A minibinder against the CS domain of a flowering plant protein

The surface this binder covers is the edge and adjoining face of a beta sheet in a CS domain-containing protein from Mesangiospermae. It offers exposed backbone, aromatic side chains and several acidic residues. Nothing here was measured: the structures and outcomes alike are computed predictions.

Target sequence: MSEKLAPEKRHSFFHGSQKVFEWDQTLEEVNVYITLPPNVPTKLFYCKIQSKHVEVGIKGNPPYLNHDLSCPVKTDSSFWTLEDDTMHITLQKREKGYTWSSPIVGEGQLDPYSTDLEQKRLMLQRFQEEASNCSFFQLS

Starting binder, 71 residues: QFSKAELRKAYKSPEMQAIMEQFGLAAPAKGAKKGKKKVIVQVPGNASKKSKRRIMRKLLRRLLRKLRRRQ

The predicted pose of the binder on its target:
Amino acid sequence: MSEKLAPEKRHSFFHGSQKVFEWDQTLEEVNVYITLPPNVPTKLFYCKIQSKHVEVGIKGNPPYLNHDLSCPVKTDSSFWTLEDDTMHITLQKREKGYTWSSPIVGEGQLDPYSTDLEQKRLMLQRFQEEASNCSFFQLS
Amino acid sequence: QFSKAELRKAYKSPEMQAIMEQFGLAAPAKGAKKGKKKVIVQVPGNASKKSKRRIMRKLLRRLLRKLRRRQ
Repeated sequence: MSEKLAPEKRHSFFHGSQKVFEWDQTLEEVNVYITLPPNVPTKLFYCKIQSKHVEVGIKGNPPYLNHDLSCPVKTDSSFWTLEDDTMHITLQKREKGYTWSSPIVGEGQLDPYSTDLEQKRLMLQRFQEEASNCSFFQLS
Repeated sequence: QFSKAELRKAYKSPEMQAIMEQFGLAAPAKGAKKGKKKVIVQVPGNASKKSKRRIMRKLLRRLLRKLRRRQ
């Protein structure tokens, strides 16, 4: 079963039974994906990224998300985009190569087995990228 | 790896135009007040030129992969 064919697994974060966001990571980044209400003007959405904290909401309202991050991020190179109904937050890890078990402190931690699988997946991704770069360089 | 034709298609897309406007590399679309609000990019105000180039390259790669999937 090669493959489970699960190329990039997004993890889901729930508050109770409600999915609040999805997330994934690379060795260098953590990505958070939030589905936003489509009837709100896009200019009203905001995301504030601090080294150990993230806040997301609609201007003039209490925040929808307001959480401490599991590990520090580089604020000068973290950013977000909004396309269609999805806000995609890209957090640059300050400590590259460290595998996060959750984007936020205290909730939604992957269990140790899942975290180990995540770390192995990230290491495999790096090997595949290094092998591809070597092949490309040699072929050109 | 992306071909020159793919790069040209990406640079002509509305998504790339919106990104370039956010980075100050293209003039805002004038008179085009509808049919467009597809992509918003928010880059930190304290981003260095190096950080902005890295972010731009990442966004371009994301767009290129997206365009390949639509084929």

The binder lays a short strand along the sheet's edge, with I40 and Q42 making backbone hydrogen bonds to target L82 and W80. Its third helix crosses the face, placing I55 and L59 on target F79 and basic side chains near target E28, E29 and E83. Each candidate changes the running best, which begins as this design.

For Q1N, predicted binding to the target is steady. The binder's first residue rests against target F136 as glutamine, while asparagine, one carbon shorter, finds no lasting partner. That contact appears to matter little, and the starting design stays.

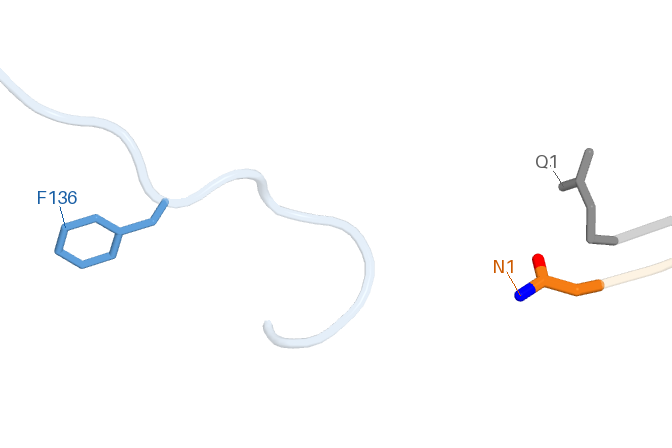
Q1N near target F136, with the old side chain gray, the new one orange and the target blue. Only one of the repeated predictions is pictured each time, with dashes for its possible hydrogen bonds; a bond that most other predictions lack is treated as absent in the text.

Computed against the running best, K38P is positive for binding. In the loop before the binder's strand, lysine only grazes target L82, E83 and D84, whereas proline sits against target T42. Binder I40 also gains contact with target W80, binder E15 meets target E83, and binder K37 hydrogen-bonds to the backbone of the target's own P38. Proline restricts backbone motion, so it may steady the approach to the strand. K38P is carried forward.

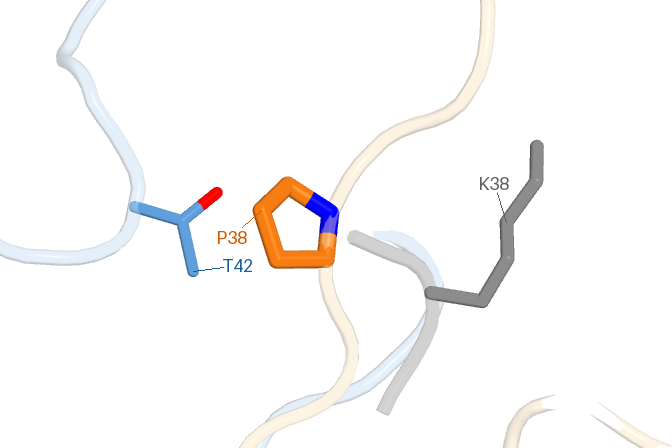
K38P beside target T42.

With Q42G in place, modelled binding is about the same as for the running best. Glycine gives up side-chain packing on target W80 but retains the backbone hydrogen bond, which may be what this strand position chiefly supplies. Binder E15 and P38 lose their packing, and binder R62 its salt bridge to target E29, at no evident cost. The change is not kept.

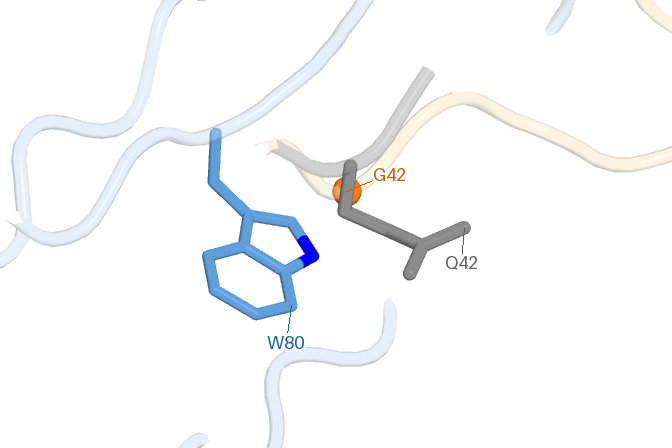
Q42G beside target W80.

The K58Y variant is predicted to bind the target worse. Lysine in the third helix lies against target E29 and F79 and forms a salt bridge with E29. Tyrosine still touches F79 and hydrogen-bonds to target N31, but has no charge. Nearby, binder R62 trades its links to target E29, N31 and T90 for hydrogen bonds to T81 and H88. Both the lost charge pairing and this rearrangement could contribute, and K58 stays.

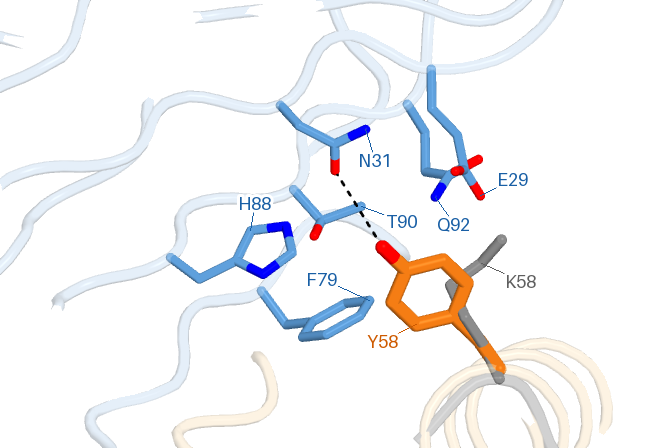
K58Y among target E29, N31, F79, H88, T90 and Q92.

F23L in the binder strengthens predicted binding. Neither side chain at this second-helix position holds a contact with the target. Elsewhere, binder L59 gains packing on target T81, while binder E15 loses its packing on target E83 and binder K37 its links to target P38 and D85. The smaller leucine may let the helices settle differently, though the contacts do not establish this. The running best now carries K38P/F23L.

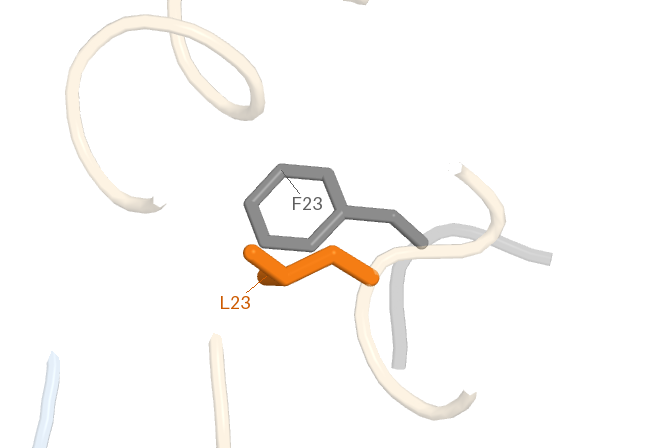
F23L, with no target residue near enough to draw.

For Q42G, tried on this new background, computed binding is steady. The backbone bond to target W80 again survives the loss of the side chain. Binder I40 and I55 pick up target W80 and S77 respectively, while binder V41 leaves target T81. The running best keeps glutamine.

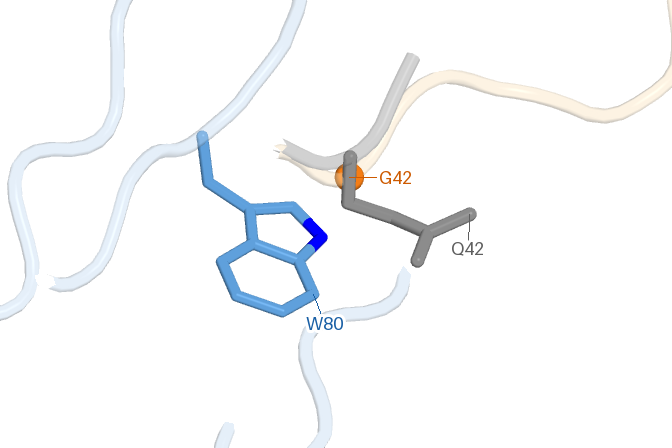
Q42G and target W80 on the K38P/F23L background.

Computed against the running best, E21V is negative for binding. Neither residue at this second-helix site has a lasting target contact, but binder L59 loses its packing on target T81. Valine favors helices less than glutamate does, so an indirect effect through the fold is plausible. The change is dropped.

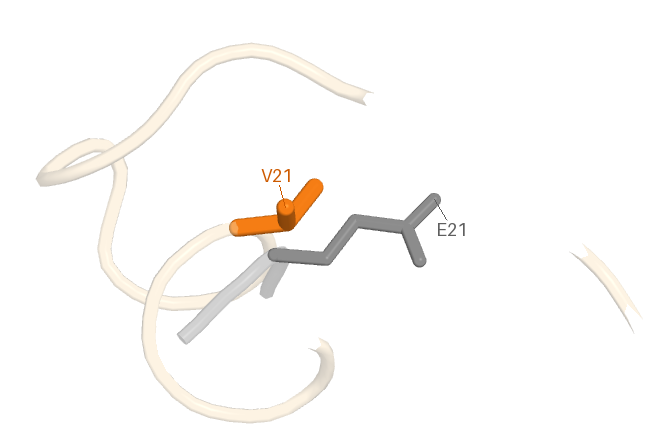
E21V, with no target residue within drawing range.

With F2L in place, predicted binding is much weaker than for the running best. Phenylalanine near the binder's amino terminus has no stable target partner. Leucine just brushes target F136, which binder L7 now also contacts. These small gains do not explain so large a loss, and F2 stays.

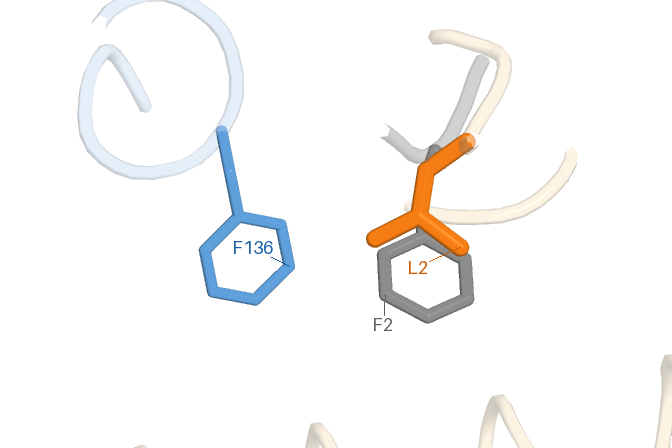
F2L near target F136, with the old binder laid onto the new pose.

The K52R variant is expected to bind the target about as well. This third-helix position keeps its positive charge, and neither side chain engages the target steadily, which fits the flat result. The running best is unchanged.

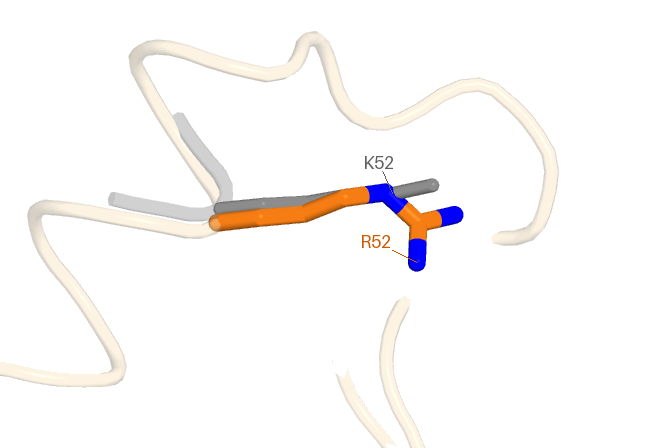
K52R, with no target residue close enough to show.

V41K in the binder greatly weakens modelled binding. Valine in the strand packs against target T81. Lysine instead lies against target W80 and L82 and takes over the backbone bond to W80. Binder I40 and Q42 lose their backbone bonds, and binder V39 leaves target E83. The strand seems to slip out of register, and new contacts from binder I40 to target F79 and binder R62 to target E83 do not compensate. V41 stays.

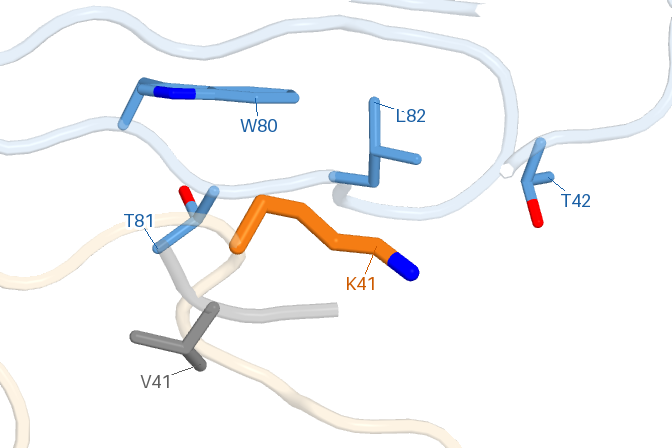
V41K among target T42, W80, T81 and L82.

For Q42L, predicted binding is lower. Leucine keeps both the backbone bond and the packing that glutamine makes with target W80, so the contacts leave the decline unexplained. A more hydrophobic neighbor for an aromatic ring is no guarantee of improvement, and the change is dropped.

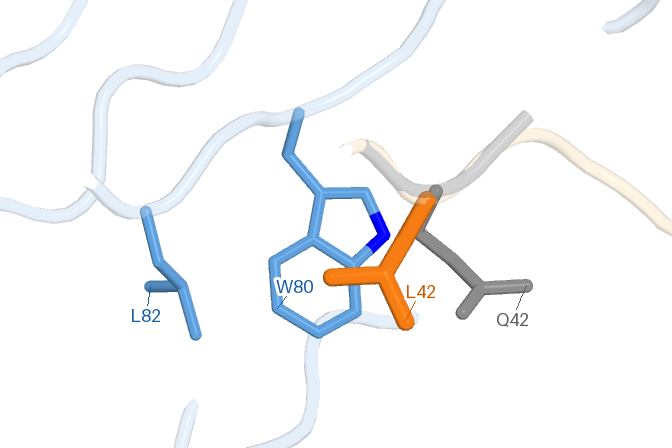
Q42L beside target W80 and L82.

Computed against the running best, Q42D is flat for binding. Aspartate preserves both interactions with target W80. Binder I40, V43 and P44 add packing on target W80, F79 and T75 respectively, without a net benefit. Glutamine remains.

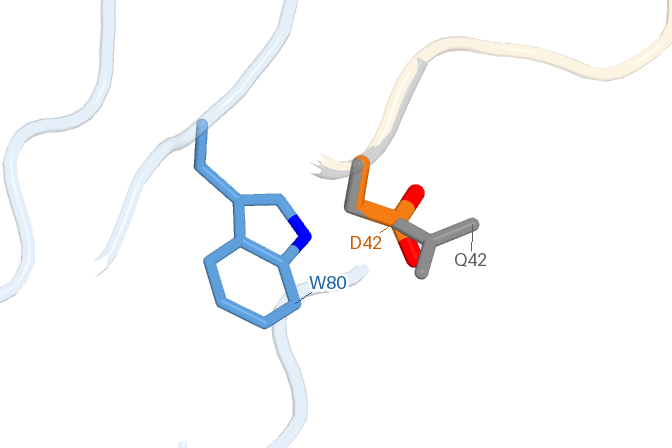
Q42D beside target W80.

With K66N in place, predicted binding is far weaker than for the running best. Lysine, late in the third helix, forms salt bridges with target E83 and D84. The shorter, neutral asparagine holds neither. With no other contacts changing, the lost charge pairing is the likely cause, and K66 stays.

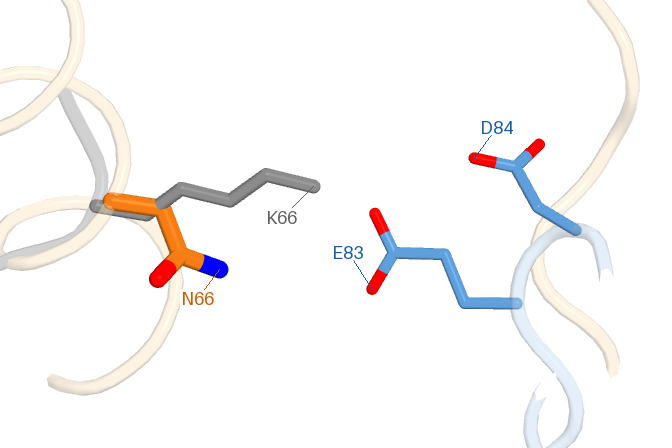
K66N near target E83 and D84.

The Q42M variant is modelled to bind about as well. Methionine, flexible and similar in length to glutamine, maintains the backbone bond and packing with target W80. Its tolerance suggests that hydrophobicity alone does not account for leucine's result. The change is not adopted.

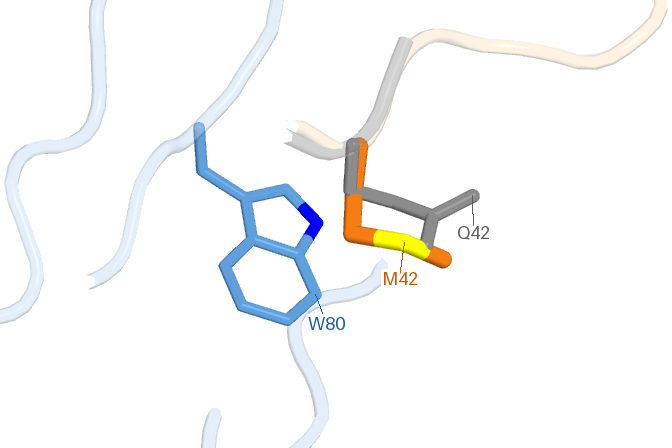
Q42M beside target W80.

L59R in the binder sharply weakens predicted binding. Leucine in the third helix rests on target F79 and T81. With arginine, the binder cannot be placed reliably, so no new contacts can be read. A long, charged side chain probably fits poorly in this close-packed spot. L59 stays.

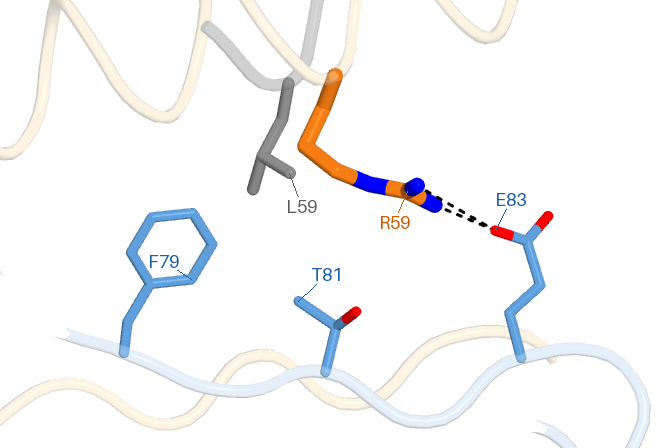
L59R with target F79, T81 and E83.

For S51E, computed binding is steady. Serine, early in the third helix, only skims target D76 and S77, while glutamate packs against S77. Any gain might be offset by bringing negative charge near D76. The change is not kept.

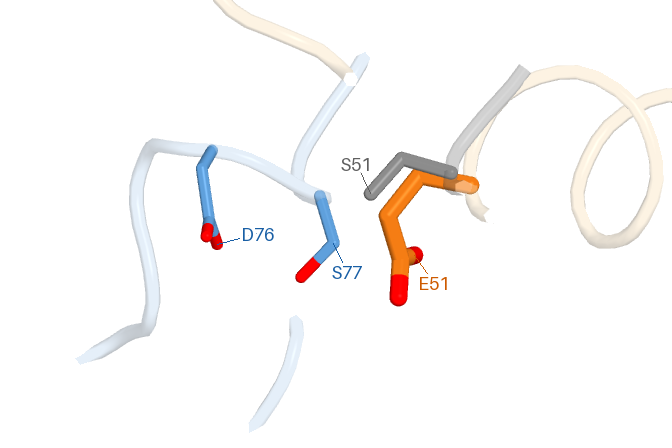
S51E beside target D76 and S77.

The best design overall is K38P/F23L, predicted to bind far better than the start, with a confidently modelled interface.

Final binder: QFSKAELRKAYKSPEMQAIMEQLGLAAPAKGAKKGKKPVIVQVPGNASKKSKRRIMRKLLRRLLRKLRRRQ

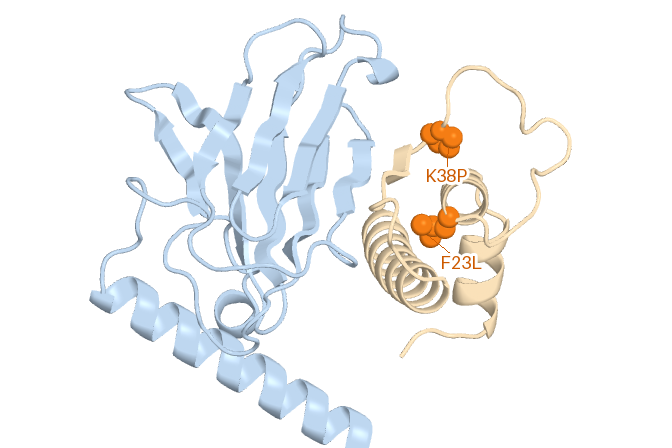
The final complex, with the target pale blue, the binder pale orange, and the side chains changed by K38P/F23L as orange spheres.

The predictions favor a binder that pairs a strand with the target's sheet edge, through backbone bonds from binder positions 40 and 42 to target L82 and W80, with valine between them on target T81. Position 42 accepts glutamine, glycine, aspartate or methionine, though leucine fares worse. On the third helix, they favor hydrophobic I55 and L59 over target F79, along with long, positive side chains: K58 for target E29, R62 for target E29, N31 and T90, and K66 for target E83 and D84. The roles of I55 and R62 rest on contacts alone, since neither is varied.

Proline at binder position 38 and leucine at 23 improve predicted binding, and F2 and E21 are worth keeping despite having no steady target contact. The changes to avoid, by these predictions, are those that put positive charge at binder positions 41 or 59, or remove it from 58 or 66.